Interviewer: The binder covers a mostly helical surface of a frog protein, Methyltransferase type 11 domain-containing protein, formed by its N-terminal segment and a stretch near its C-terminus.

The target sequence is: MAAQLFEKMQFSLVYQKYMIPVSNAVINMIVSYVKEKTNEQPLDLALDVGCGTGRYTLPLAPHFKKVLGIDISDSQINVAKQNNTASNVSYMVAAAEKLPIKDDSVDLVNAGLAVHWFILDDFAGEVARVLKKNGCLALHGFHPSWEIKYKDLSQDLSKTISEVWDTLCQYAEETSNHVLTQYQNIYEAVTLKDKEWITDIPVTITMSISEILGFFQSVYMFQILLEKDVKEAEELIIETERRLRDILGEEADSVRLDVHMKHFCVLACKH

The starting minibinder, 66 residues long, is: SSLGISEEELDEIFGEFKRFFVPDPDGDSPEETKAVYIVFRKAALDHRTDYGPDASADDLRRNLFN

Computed backbone of the complex, before any changes:
């Protein structure tokens, strides 16, 4: 019931404000890998599994004839459709464990910040089924330990943000372990023999305080905290805002902060 | 409250929100009420995050109901 109500609320235009800026750096790296594995052949179809509101779906659009984003959440898909700016991108509600795609038809299966929520054996079976010969799999995320770079305030800002991640990771310990170890166990579980594991990929995204706080409010770990103790969830965000504003002073409302992340990626190819 | 709106005003707005979201009071349960409350508090927190410490109760109503 609560999860369904949260899904309905994300139909609201109010919740579209959590469209957080993203970097194309990891997607561009993935596309380069796919082009190499397919010998620069035209790329017909990419499938973005666990696409959410389409954060990683839209950056794929320039590189494939078609891109399909899927997510189990109807409300996430509705937001993705509303935000869709690309004529070759479409969205569908579907499970990662039963892909709505025929055999041997996909050039890339992409999953960003998503695969650690899937039933991995079932997902792996579907990936093997839908990938073309030489088709690729890309699984990626970021380590929940951001560094903030801003003048001589970087250490205090980074500590403040690190404490939020430490708190949130407590609410999904098994899932958090996957991102803390940069998908090591997921890499080891991939049965496609042509595979690579790339860690510590530097990514910088510029964000305001509001965008950083909105990002924290958008992650599943925060949803778990909200359902456990709504006042504690509120206090986490409001106290974090207060601390950031105390550090930044009068600049707090106008500043944009360089958020340095470390991304990781598991890449594999079907032969 | 930490949201910058008194708990009394938040309770009043929640009453309005609950009627909008679940218009038949005989059709809800304590679990549904808790779920609607969590949804309401998340929406208020999102609003506060977007508009800062000066967000008013009237602004929140406009955001929720328009």
């Amino acid at each position: 019931m609560a999860a369904q109500l949260f899904e309905k609320m994300q139909f609201s235009l109010v919740y579209q404000k959590y469209m957080i800026p993203v970097s194309n750096a990891v997607i561009n790296m993935i596309v380069s890998y796919v082009k190499e594995k397919t010998n620069e052949q035209p790329l017909d179809l990419a499938l973005d599994v666990g696409c959410g509101t389409g954060r990683y779906t839209l950056p794929l659009a320039p590189h494939f004839k078609k891109v399909l984003g899927i997510d189990i959440s109807d409300s996430q898909i509705n937001v993705a459709k509303q935000n869709n700016t690309a004529s070759n991108v479409s969205y569908m509600v579907a499970a990662a464990e039963k892909l709505p795609i025929k055999d041997d038809s996909v050039d890339l299966v992409n999953a960003g910040l998503a695969v650690h929520w899937f039933i991995l054996d079932d997902f792996a079976g579907e990936v093997a089924r839908v990938l073309k010969k030489n088709g690729c799999l890309a699984l990626h995320g970021f380590h929940p330990s951001w560094e903030i770079k801003y003048k001589d305030l970087s250490q205090d800002l980074s500590k403040t943000i690190s404490e939020v991640w430490d708190t949130l990771c407590q609410y999904a310990e098994e899932t958090s372990n996957h991102v803390l170890t940069q998908y090591q166990n997921i890499y080891e579980a991939v049965t496609l023999k042509d595979k690579e594991w790339i860690t510590d990929i530097p990514v910088t995204i510029t964000m305001s305080i509001s965008e950083i706080l909105g990002f924290f409010q958008s992650v599943y770990m925060f949803q778990i905290l909200l359902e456990k103790d709504v006042k504690e969830a509120e206090e986490l965000i409001i106290e974090t805002e207060r601390r950031l504003r105390d550090i930044l002073g009068e600049e707090a409302d106008s500043v944009r902060l360089d958020v340095h992340m470390k991304h990781f990626c598991v890449l594999a190819c079907k032969h | 409250s930490s949201l910058g709106i008194s708990e009394e005003e938040l309770d009043e707005i929640f009453g309005e929100f609950k009627r909008f979201f679940v218009p038949d009071p005989d059709g809800d349960s304590p679990e549904e009420t808790k779920a609607v409350y969590i949804v309401f508090r998340k929406a208020a927190l999102d609003h506060r995050t977007d508009y800062g410490p000066d967000a008013s109760a009237d602004d929140l109503r406009r955001n929720l109901f328009n």

How do they meet?

Designer: Mainly through the binder's second helix. Its Leu45 lies against target Gln217, Phe222, Glu234, Ile237 and Ile238, while its Arg41 and Arg48 pair with target glutamates. All the structures here are modelled, and the effects on binding are predicted from them rather than measured.

Interviewer: What do Y37W and R41M do together?

Designer: This mutant is predicted to bind far more weakly, and it has no reliable pose. Binder Tyr37 only grazes the target, whereas Arg41 rests on target Val230 and forms a salt bridge with Glu234. Methionine cannot make that bridge, a plausible cost, but neither mutation is tested alone.

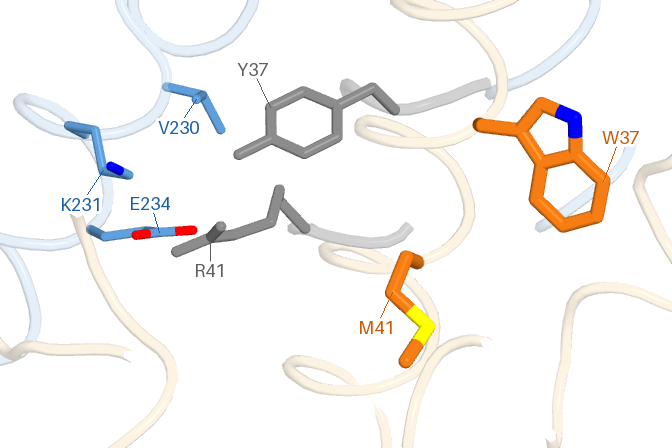
R41M and Y37W are overlaid on the parent pose, with old side chains gray, new ones orange, and target Val230, Lys231 and Glu234 blue. Each close-up shows one of several predicted models, with close polar atoms joined by dashes; the description keeps to bonds found in a majority of the models.

Interviewer: And D50A, farther along that helix?

Designer: The modelled interaction gets much stronger. Binder Asp50 hardly reaches target Lys17 and Ser210, while alanine sits against Lys17 and makes a backbone hydrogen bond to it. Binder Lys42 and Asp46 also gain hydrogen bonds to target Gln217, so a small, helix-friendly residue may help the helix settle. D50A joins the parent sequence, the best design so far, on which each new mutant is built.

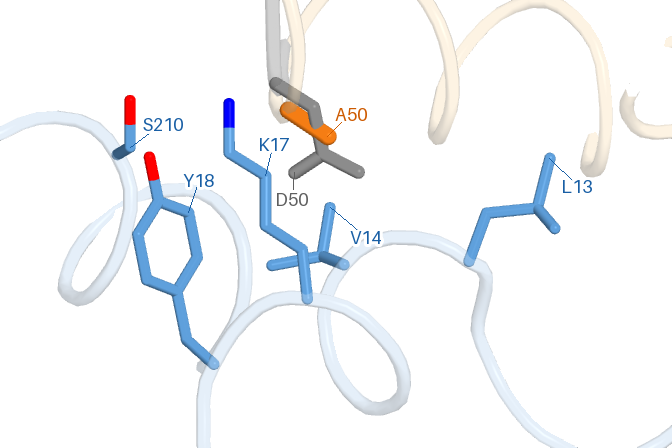
D50A is shown with target Lys17, Tyr18 and Ser210.

Interviewer: What about K42H?

Designer: Predicted binding is far weaker. Binder Lys42 hydrogen-bonds to the backbone of target Gln217 and lies along Phe222 and Leu226. With histidine the binder cannot be placed with confidence, perhaps because a rigid ring fits poorly where a flexible chain runs.

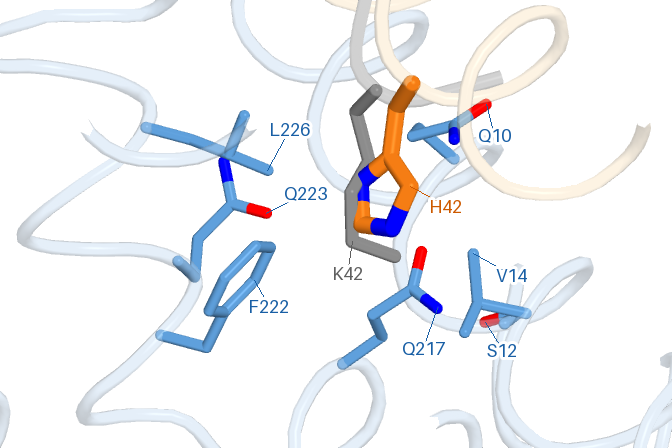
K42H is shown among target Gln217, Phe222 and Leu226.

Interviewer: And K42Y at the same position?

Designer: That mutant is also predicted to bind much more weakly, again without a dependable pose. Tyrosine reaches farther than histidine, so I suspect shape matters more than length here.

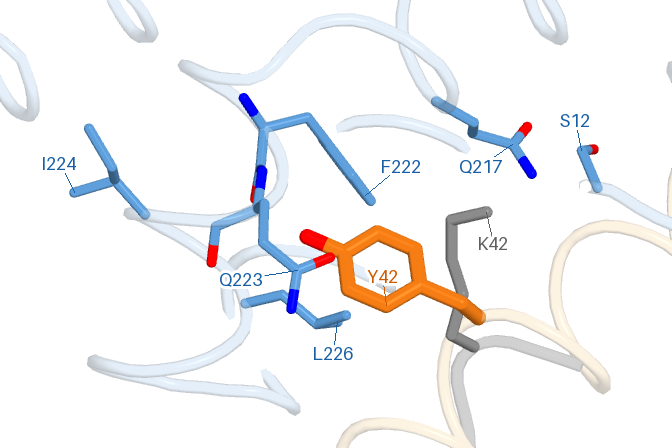
K42Y is overlaid on the parent pose near target Gln217, Phe222 and Leu226.

Interviewer: How does V36I with K42L fare?

Designer: The modelled interaction is about as strong as before, so the parent sequence stays. Binder Ile36 keeps target Leu5 but loses Phe6. Leu42 gives up the hydrogen bond to target Gln217, keeps Leu226 and reaches Gln10 and Val14. An aliphatic chain seems more acceptable than a ring, although V36I could be masking a cost.

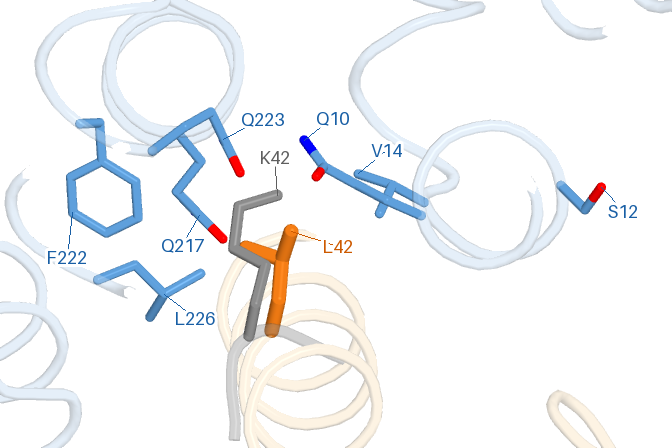
K42L is shown with target Gln10, Val14 and Leu226.

Interviewer: What does I38Q do?

Designer: It makes the modelled interaction far weaker and leaves the pose uncertain. Binder Ile38 leans on target Leu226 and Glu227, and polar glutamine is probably a poor partner for that leucine.

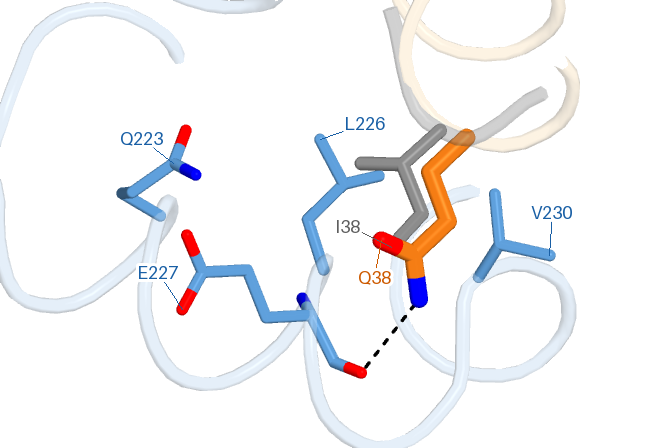
I38Q is shown beside target Leu226, Glu227 and Val230.

Interviewer: And A35I combined with T49Y?

Designer: The pair is predicted to bind far more weakly, with no trustworthy placement. In the parent sequence, Ala35 touches target Phe6, while Thr49 contacts target Leu213 and hydrogen-bonds with Ser210 and Gln217. Both mutations add bulk, and either could crowd the interface.

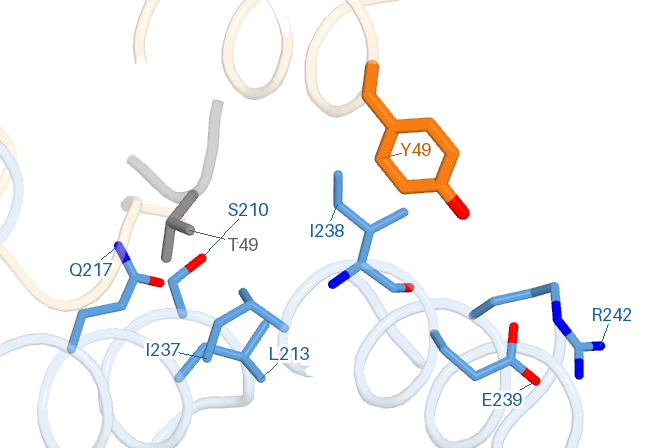
T49Y is overlaid on the parent pose near target Ser210, Leu213 and Gln217.

Interviewer: What happens with R48W?

Designer: The modelled interaction gets much weaker. Binder Arg48 lies on target Ile238 and forms a salt bridge with Glu241. Tryptophan touches both but cannot pair charges. The binder also shifts, losing contacts that include Asp46's hydrogen bond to target Gln217. Lost charge and added bulk may both contribute.

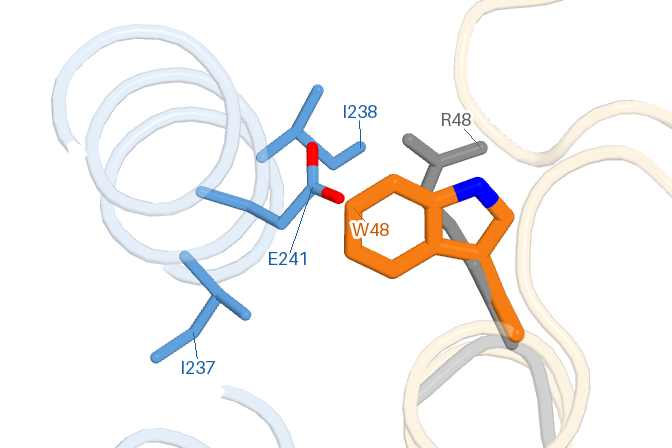
R48W is shown with target Ile237, Ile238 and Glu241.

Interviewer: How about D46L?

Designer: This mutant is predicted to bind more tightly. Binder Asp46 touches target Val14 and hydrogen-bonds to Gln217, whereas leucine nestles against Val14 and Tyr18. That largely nonpolar patch probably prefers a hydrocarbon to a carboxylate. Binder Lys42 also trades some packing for a hydrogen bond to target Gln223. D46L is carried forward.

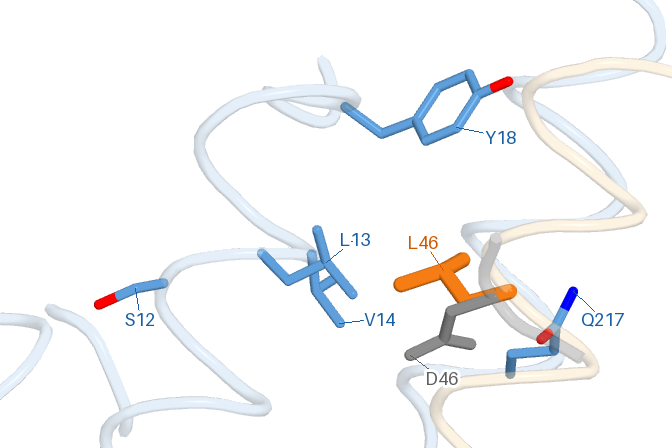
D46L is shown with target Val14, Tyr18 and Gln217.

Interviewer: What does L45F give?

Designer: Much weaker predicted binding. Phenylalanine keeps most of the leucine's neighbours but loses target Phe222, and binder Leu3 comes away from target Glu234. The site appears to select for shape as well as hydrophobicity.

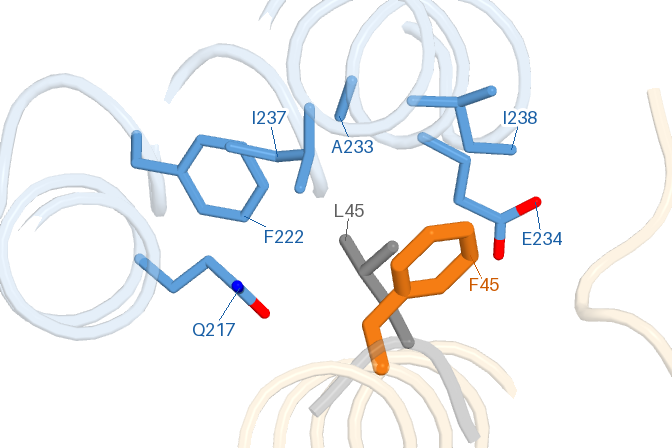
L45F is shown among target Phe222, Glu234, Ile237 and Ile238.

Interviewer: And I38F?

Designer: The modelled interaction gets weaker. The ring keeps target Glu227 but exchanges Leu226 for Val230. Binder Glu7 also loses its salt bridge with target Lys231 and ends up near the like-charged Glu234. Together with I38Q, this suggests that position 38 suits a compact, nonpolar side chain.

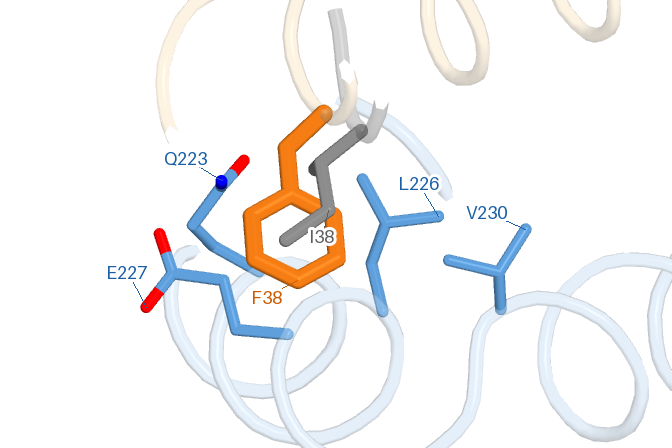
I38F is shown with target Leu226, Glu227 and Val230.

Interviewer: What about F21Y, in the binder's first helix?

Designer: Predicted binding is essentially unchanged, and Phe21 stays. Both rings touch target Met9, with tyrosine meeting Lys8 in place of Phe6. The hydroxyl brings no evident benefit.

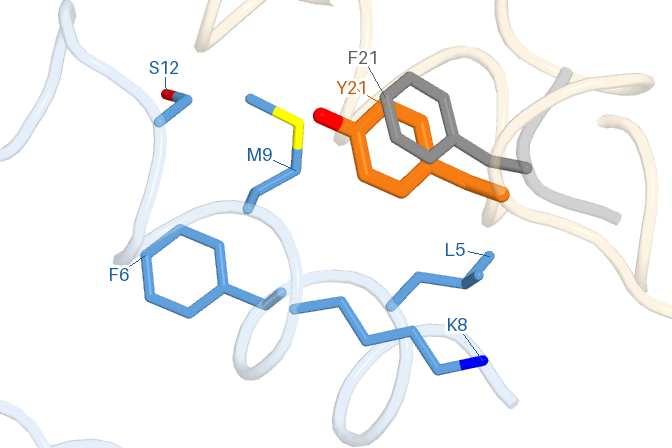
F21Y is shown near target Phe6, Lys8 and Met9.

Interviewer: What do D28L, in a loop, and A35E, in the second helix, do together?

Designer: The mutant is predicted to bind more tightly and becomes the parent sequence. Neither old residue has a steady target contact at this stage. Leu28 just brushes target Met1, and Glu35 brushes Met1 and Ala2. Elsewhere, binder Phe21, Val36 and Val39 gain contacts with the target's N-terminal segment, while binder Ser2 and Ala50 lose some of theirs. These changes don't clearly explain the gain, and neither mutation can be credited alone.

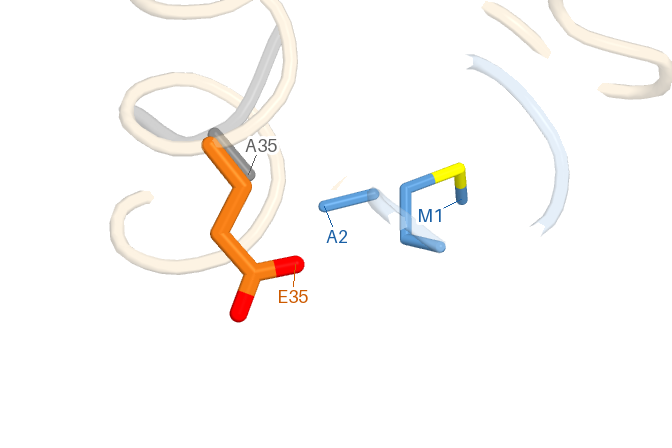
A35E is shown beside target Met1 and Ala2.

Interviewer: How does L45F behave in this parent sequence?

Designer: Again, the modelled interaction is far weaker. The ring picks up target Ile238 but loses Phe222 as before, and binder Leu46 loses a backbone hydrogen bond to target Gln217. The repeat supports the idea that leucine fits this site better.

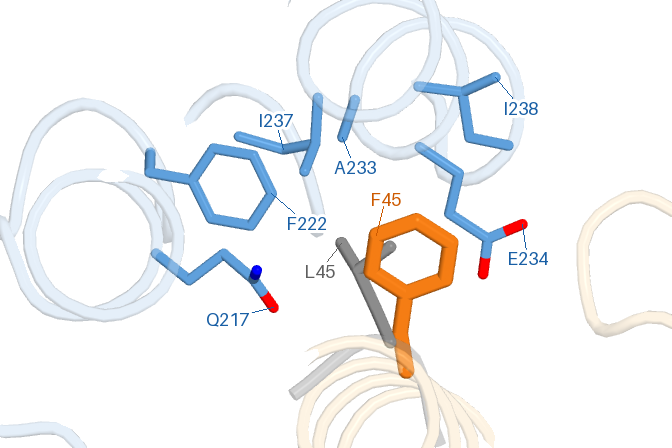
L45F is shown with target Gln217, Phe222 and Ile238.

Interviewer: And N63F, in the third helix?

Designer: It is predicted to bind more weakly. Binder Asn63 rests on target Leu13 and makes backbone-to-backbone hydrogen bonds with Leu13 and Val14. Phenylalanine only lies against Val14, so its bulk may hold the two backbones apart.

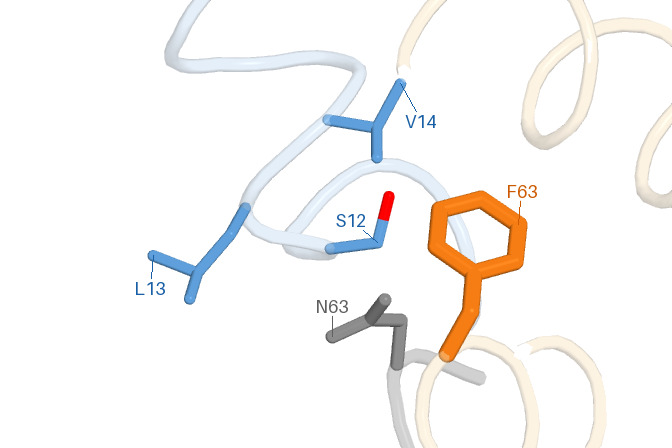
N63F is shown with target Ser12, Leu13 and Val14.

Interviewer: Which design comes out best overall?

Designer: The one carrying D28L, A35E, D46L and D50A. It is predicted to bind far more tightly than the start, with a confidently modelled interface.

Its sequence is: SSLGISEEELDEIFGEFKRFFVPDPDGLSPEETKEVYIVFRKAALLHRTAYGPDASADDLRRNLFN

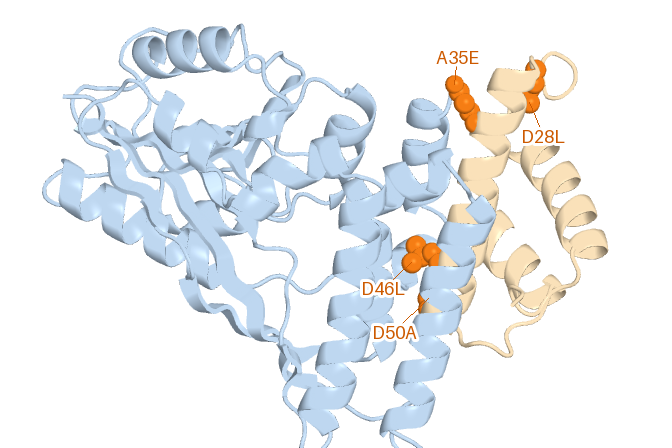
The final complex shows the target in pale blue and the binder in pale orange, with side chains that differ from the start as orange spheres.

Interviewer: So what does this target want from a binder?

Designer: The predictions favor a second helix with aliphatic side chains on the target's nonpolar patches: Ile38 on target Leu226, Leu45 against target Phe222 and Ile237, and Leu46 on target Val14 and Tyr18. Around them, they favor keeping binder Arg48 paired with target Glu241 and, less certainly, Arg41 paired with target Glu234 and Thr49 bonded to target Gln217. Binder position 42 suits lysine or possibly leucine, position 50 suits a small alanine, and Asn63 lets the backbones meet. Leu28 and Glu35 are supported only as a pair.

The predictions disfavor aspartate at binder positions 46 and 50, glutamine at 38, and the aromatic rings tried at 38, 42, 45, 48 and 63. On this surface, fit appears to matter more than sheer hydrophobic bulk.